Student: The target is the HTH arsR-type domain-containing protein, perhaps a single domain of it.
Target sequence: MKSAFYRDRDSAGTAAEKLKVFAQPQRLMILSCLLRGERTVAEIGEATEIAQPALSQQLGELRRANLVQTRKEAKQVWYQLADNEVAICVRTMESIFGGVGKIEDILMPAKPVVDRPRPSGVAGFARVLD
Starting nanobody: QVQLQESGGGLVQAGGSLRLSCAASGNTKNVFHMGWYRQAPGKERELVASITVLGNTAYADSVKGRFTISRDNAKNTVYLQMNSLKPEDTAVYYCAASERYTNSSGILYLEDVSYWGQGTQVTVSS

This is the structural model for those sequences.
């Protein structure tokens, strides 16, 4: 983006349309769930308590808006945030509106984590992460 | 379609410091995890430190408190500041990146690595 929104109505209009996709409670819940890492449809449903068919409808809307992406593995469909910019955006919204973390932490070096790496080659295809 | 370029390796005396850099280029929009693995002769490749696009970090116990990983998202570059180096830190250090966003704890699991750098030698003399 080479122009600030105040100088570029078309760019601001495009951004406004994408922001409208975020402005739905169930979509924010799904995106927050995926901020913790990729999940299957069943895992998203359990974490958010969004029932079918609403869950599938919201996932479809998010995918069409390029806010999530999918992959198939072991006969399941996995969802994750579409890209780095979406991840930062969702984290920022959660920080500002949800009171989780500070916006400065996104722009600053991360605090150390003491987790040990797990061994390579463990049956990771069906392993639940987090 | 993502290339990783390491720099900053070399020879250093025990107790010294080095700073490794790894710049990611190409289609980097999906590079969610970046980090460093190392491999000493005769040993398996092991995670040293990793960081997510959101800044969550993980460290191997053997380097905690001595090494610091950081990430510049605008430059798609990850840095490893290595202080208080020991001879057992001698290894080839590989930059690693993943296009899978599998966790928010910061851990870059070996099976999730999508891209590797060529490696840079770090040698710590006693």
């Amino acid at each position: 983006m080479k122009s600030a929104f105040y100088r570029d109505r078309d760019s601001a209009g495009t951004a406004a349309e994408k922001l409208k996709v975020f402005a739905q409670p169930q979509r924010l819940m799904i995106l927050s769930c995926l901020l913790r890492g990729e999940r299957t449809v069943a895992e998203i449903g359990e974490a958010t308590e969004i029932a079918q068919p609403a869950l599938s409808q919201q996932l479809g809307e998010l995918r069409r808006a390029n806010l999530v992406q999918t992959r198939k593995e072991a006969k399941q469909v996995w969802y994750q945030l579409a890209d780095n910019e979406v991840a930062i955006c969702v984290r920022t919204m959660e920080s500002i509106f949800g009171g989780v973390g500070k916006i400065e932490d996104i722009l600053m070096p991360a605090k150390p984590v003491v987790d040990r790496p797990r061994p390579s080659g463990v049956a990771g295809f069906a392993r639940v992460l987090d | 379609q993502v290339q990783l370029q390491e720099s900053g390796g070399g020879l250093v005396q025990a107790g010294g410091s080095l700073r490794l850099s790894c710049a990611a280029s190409g289609n980097t929009k999906n590079v969610f995890h970046m980090g460093w693995y190392r491999q000493a002769p005769g040993k398996e490749r092991e995670l040293v430190a990793s960081i997510t696009v959101l800044g969550n970090t993980a460290y191997a116990d053997s380097v905690k408190g001595r090494f610091t990983i950081s990430r510049d998202n605008a430059k798609n570059t990850v840095y490893l500041q290595m202080n208080s180096l020991k001879p057992e830190d001698t290894a080839v250090y590989y930059c690693a990146a993943s296009e899978r966003y599998t966790n928010s704890s910061g851990i870059l699991y070996l099976e999730d690595v999508s891209y590797w750098g060529q490696g840079t030698q770090v040698t710590v003399s006693s």
Structures and outcomes here are all computed; none has been measured.

Student: Take E99D first, counting straight along the chain. E99 is in the binder's CDR3, and its backbone H-bonds to target Q80. Would you classify this design as affinity-enhancing, affinity-reducing or neutral?

Tutor: Affinity-reducing, by a large predicted margin. The reference stays as it is. The model can't settle on a placement for D99. Aspartate keeps the negative charge and is only slightly shorter, so the contacts don't explain so large a loss.

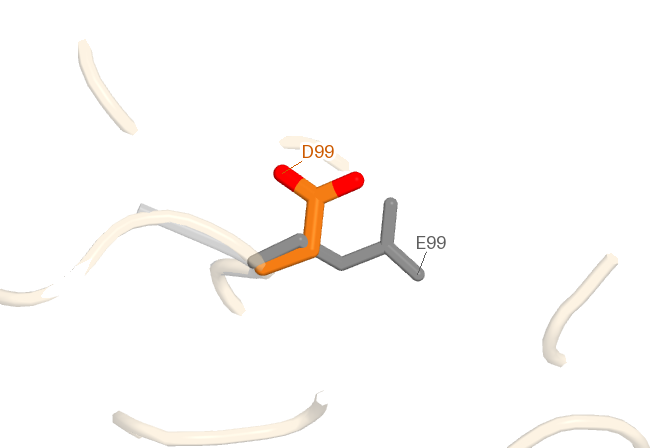
Close-up of E99D, with the old side chain gray and the new one orange; no target residue, which would be blue, is close enough to be drawn. Each close-up shows one of several predicted models, with close polar atoms joined by dashes; the text goes by what most predictions agree on, which may be fewer bonds.

Student: Next is T57P, in CDR2. T57 only grazes target V113. Is this design predicted to bind more strongly?

Tutor: Yes, it appears to bind more strongly, so T57P joins the reference. P57 makes just a light touch on target K111, and the whole pose shifts. Since the new contact is so slight, the gain may come from proline's rigidity steadying the loop.

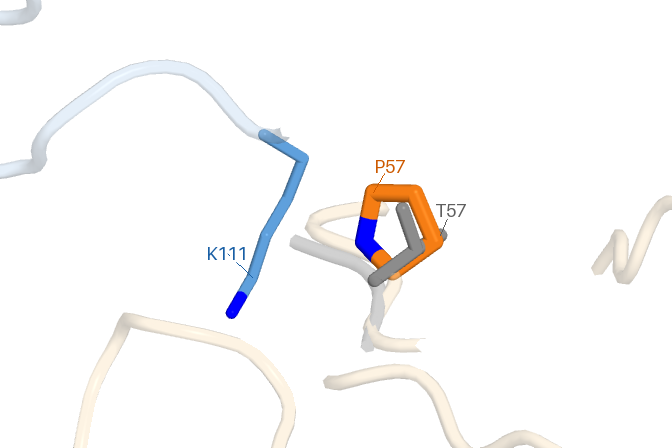
Close-up of T57P, with target K111 drawn.

Student: On that reference, V31L. V31 is in CDR1, and its backbone H-bonds to target N84. Would you be able to tell me whether this swap damages the interface?

Tutor: It likely doesn't; the prediction is better binding, and V31L is carried forward. L31 keeps the backbone H-bond to N84, the pose shifts, and the binder's V53 now rests against target I88. Leucine's extra greasy bulk may favor that arrangement, though L31's own side chain shows no new contact.

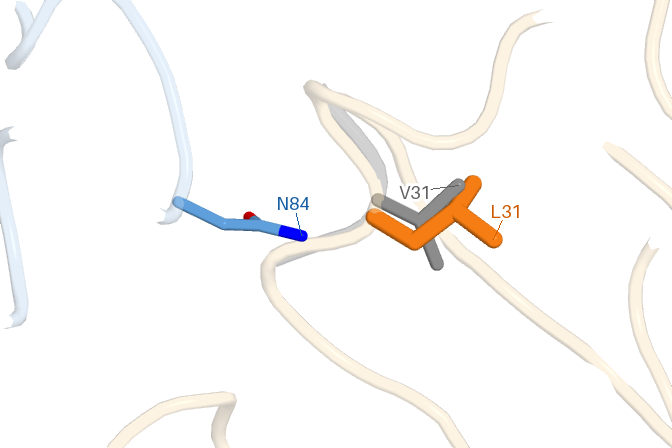
Close-up of V31L, with target N84 drawn.

Student: Back to position 99, now E99S. The backbone H-bond to target Q80 is still what E99 offers. Enhancing, reducing or neutral?

Tutor: Affinity-reducing, according to the model, though the loss is smaller than the one predicted for E99D. The reference is unchanged. S99 keeps the backbone H-bond to Q80, so that bond can't account for the drop. Serine does lose the glutamate's charge and length, which may matter.

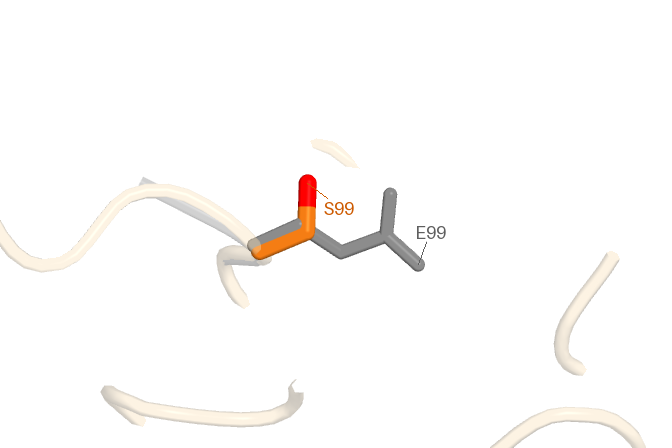
Close-up of E99S; no target residue is close enough to be drawn.

Student: F32L, then. F32 is in CDR1, and its ring lies against target L81 and D83. Is the leucine design predicted to bind more strongly?

Tutor: No, it appears to bind much more weakly, and the reference stands. L32 gets no reliable placement. Leucine is still greasy but smaller and not aromatic, so the likely problem is losing the ring that covers L81 and D83.

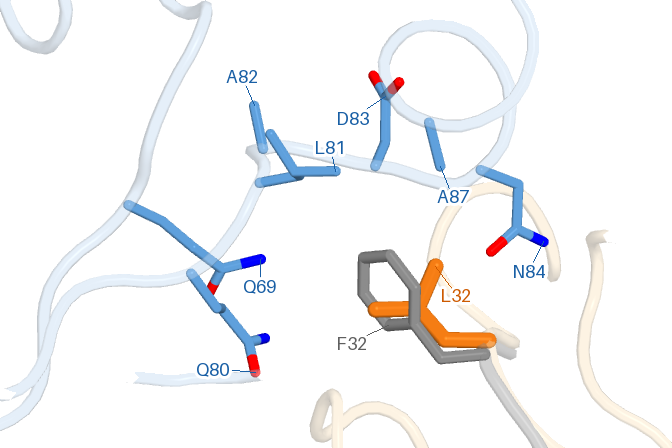
Close-up of F32L, with target residues including L81 and D83 drawn.

Student: What about E99S/D112S together? E99 has its backbone H-bond to target Q80, while D112, also in CDR3, has no steady target contact. Does the pair damage the interface?

Tutor: Probably not: the pair is predicted to improve binding, and both swaps enter the reference. S99 keeps its H-bond to Q80, and S112 still has no steady contact. The pose shifts, and binder S104 gains a backbone-to-backbone H-bond with target R36. E99S alone was predicted to hurt, so D112S seems to matter in this pairing, but its effect alone is untested. The contacts don't show how it helps.

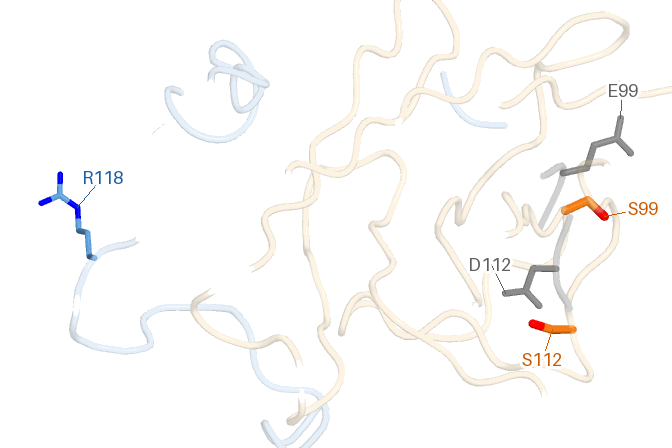
Close-up of E99S/D112S, with target R118 drawn.

Student: Now H33Y/S105G. H33 is in CDR1 and S105 in CDR3, and neither has a steady contact with the target. How would you classify this design?

Tutor: Affinity-reducing, with a large predicted loss, so neither swap is kept. Neither new residue is placed with confidence. One swap adds an aromatic ring and the other removes a side chain, but the contacts don't say which is to blame.

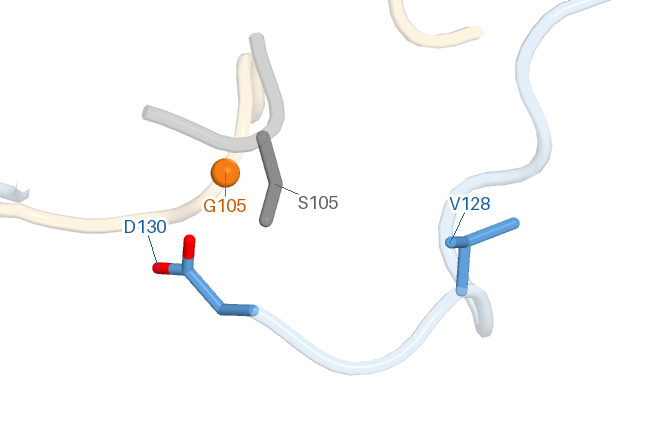
Close-up of S105G, with target V128 and D130 drawn.

Student: And S105T by itself? S105 still has no steady target contact. Is the threonine design predicted to bind more strongly?

Tutor: No, it appears comparable, and the reference stays put. T105 lightly brushes target D115 and R118, and the pose shifts. Threonine is also small and polar, so a near-even result is reasonable.

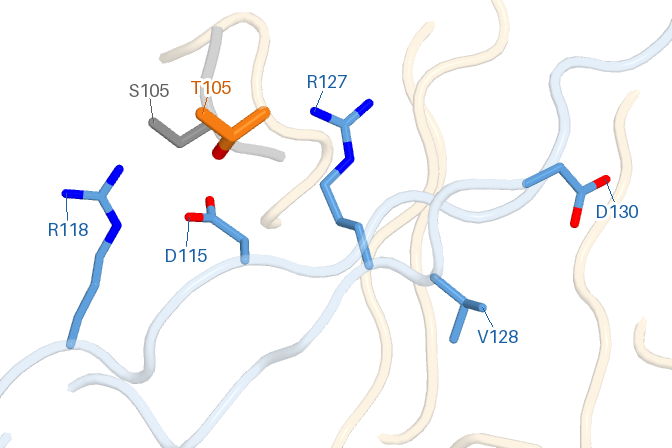
Close-up of S105T, with target residues including D115 and R118 drawn.

Student: K29R/Y101R changes two busier positions. K29, in CDR1, lies against target D83 and H-bonds to N84 through its backbone. Y101, in CDR3, rests on target L35 and G37. Its side chain H-bonds to the backbone of L35, and its own backbone H-bonds to E38 and Q80. Does the pair damage the interface?

Tutor: Yes, binding likely suffers badly, and the reference is kept. Neither arginine is placed reliably. K29R preserves the positive charge, whereas Y101R gives up an aromatic ring and brings a positive charge near target R71. That makes Y101R the likelier culprit, but the pair doesn't separate them.

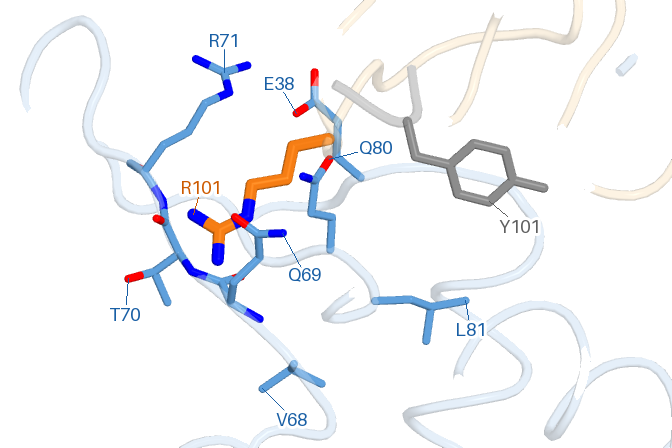
Close-up of Y101R, with target residues including E38, R71 and Q80 drawn.

Student: N103Y is next, also in CDR3. N103 makes light contact with target R36 and G37. Enhancing, reducing or neutral?

Tutor: Affinity-reducing, and strongly so in the prediction; N103 remains. Y103 has no dependable placement. Tyrosine is much larger than asparagine, so there may be too little room beside R36 and G37.

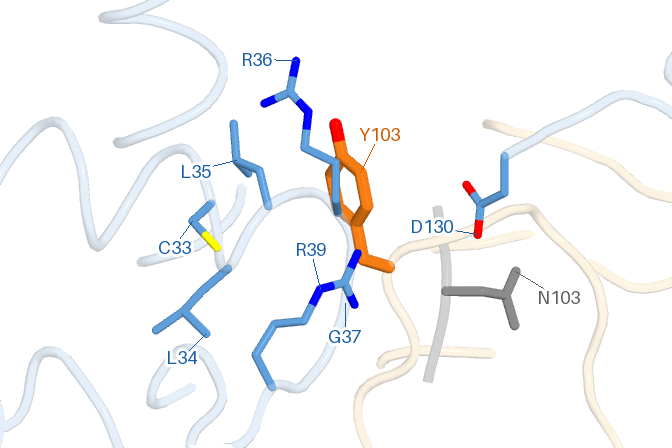
Close-up of N103Y, with target residues including R36 and G37 drawn.

Student: Then I107M. I107 is in CDR3 with no steady target contact. Is this one predicted to bind more strongly?

Tutor: No, it appears comparable, so the reference doesn't change. M107 does settle against target F125, and the pose shifts. One greasy side chain replaces another, and the added contact brings no clear predicted gain.

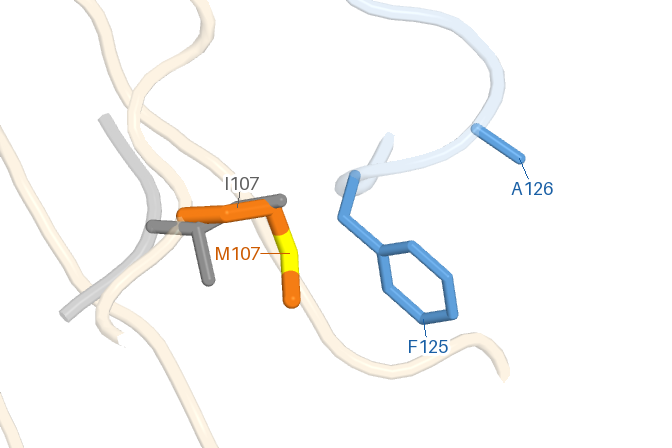
Close-up of I107M, with target F125 and A126 drawn.

Student: P57S/N103L revisits two positions. P57 now has no steady target contact, and N103 still touches target R36 and G37 lightly. Would this design damage the interface?

Tutor: Yes, the model expects a large loss, and the reference holds. Neither S57 nor L103 is placed with confidence. Leucine can't offer asparagine's polar group, and serine lacks proline's rigidity. Either could contribute, and the pair doesn't say which does.

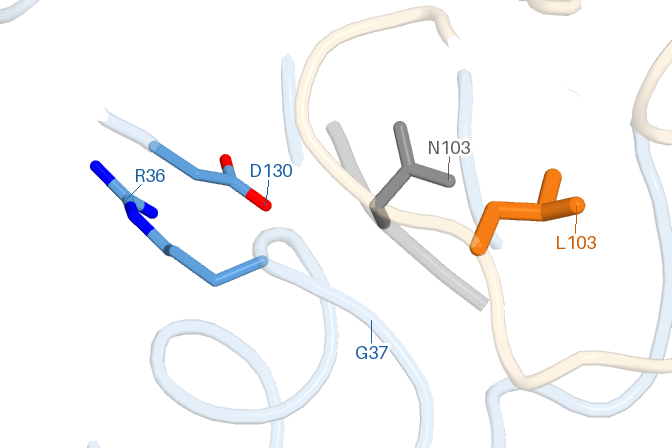
Close-up of N103L, with target R36, G37 and D130 drawn.

Student: T102V, in CDR3: T102 lightly touches target G37 and E38. How do you classify it?

Tutor: Affinity-reducing, as predicted, so T102 stays. V102 grazes R36, G37, E38 and R39, but the pose shifts and binder T28 loses its backbone H-bond to target N84. Valine is about threonine's size without the hydroxyl, so the lost polarity may count here.

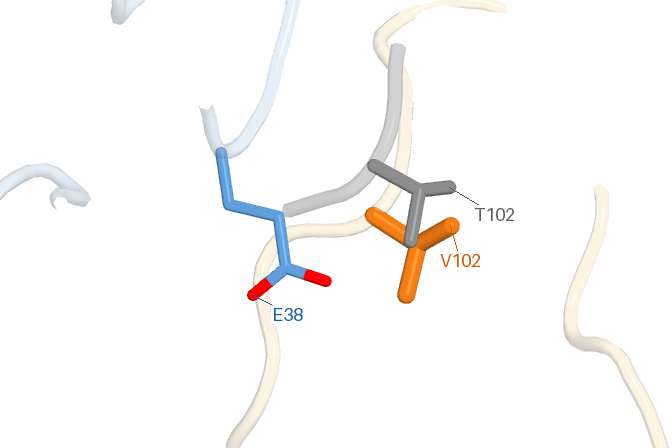
Close-up of T102V, with target E38 drawn.

Student: S104G: S104 sits against target R36 in CDR3 and shares a backbone-to-backbone H-bond with it. Is the glycine design predicted to bind more strongly?

Tutor: No, it appears to bind far more weakly, and S104 is retained. G104 has no trustworthy placement. Glycine removes the side chain that meets R36 and makes the backbone more flexible, either of which could unsettle this contact.

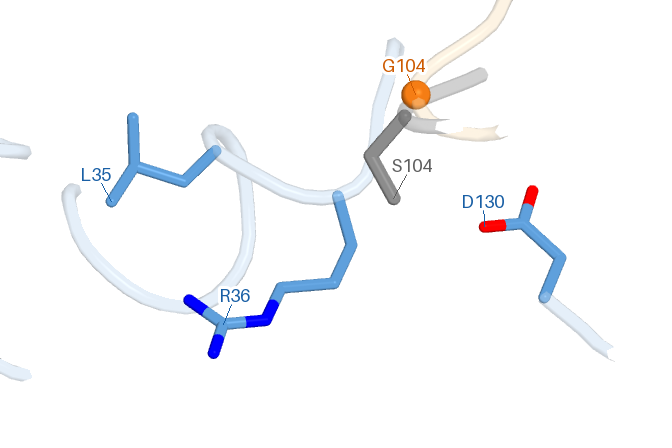
Close-up of S104G, with target L35, R36 and D130 drawn.

Student: And T102E? T102 has those same light contacts with target G37 and E38. Does glutamate damage the interface?

Tutor: Yes, binding likely suffers heavily, and the reference is unchanged. E102 can't be placed confidently. It puts a negative charge near negatively charged E38, so repulsion is a likely reason.

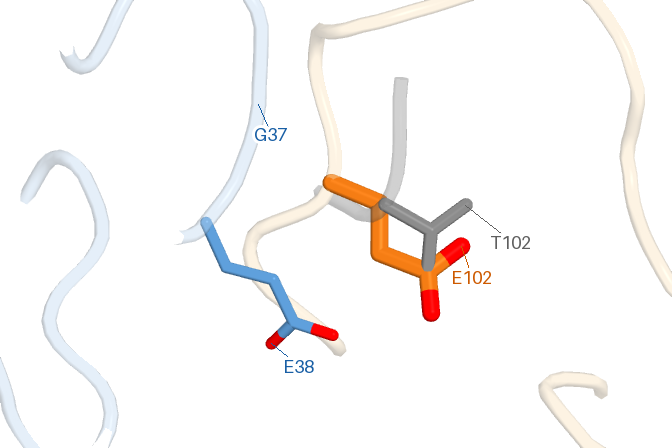
Close-up of T102E, with target G37 and E38 drawn.

Student: So which design is the overall best?

Tutor: The one carrying V31L/T57P/E99S/D112S, predicted to bind far more strongly than the start.
Best design: QVQLQESGGGLVQAGGSLRLSCAASGNTKNLFHMGWYRQAPGKERELVASITVLGNPAYADSVKGRFTISRDNAKNTVYLQMNSLKPEDTAVYYCAASSRYTNSSGILYLESVSYWGQGTQVTVSS

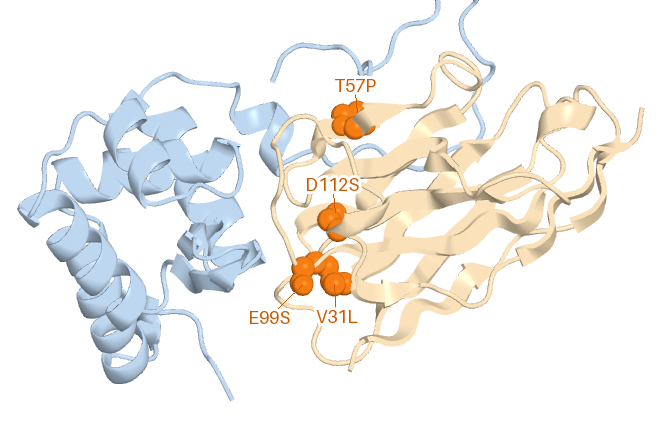
The whole complex, with the target pale blue, the binder pale orange and the side chains that differ from the start shown as orange spheres.

Student: What does this target want from a binder?

Tutor: The predictions favor an aromatic ring at F32, against target L81 and D83, and probably another at Y101, by L35 and G37, though Y101 was only changed alongside K29. They favor small, polar residues at T102 and S104, facing G37, E38 and R36. Avoid a negative charge at 102 and glycine at 104. Asparagine looks best kept at 103: tyrosine did badly there, and so did leucine, though that came with P57S.

Leucine at 31 and proline at 57 are favored. Serine at 99 is favored only together with serine at 112, and aspartate at 99 is best avoided. Positions 105 and 107 tolerate similar replacements, but glycine at 105 is doubtful, having failed alongside H33Y.

Some modelled contacts were never tested by a swap. V53 and L54 offer greasy side chains to a helix patch that includes I88, and R100 forms a salt bridge with E38 despite sitting near positively charged R71. Keeping them is sensible, but that rests on the modelled contacts alone.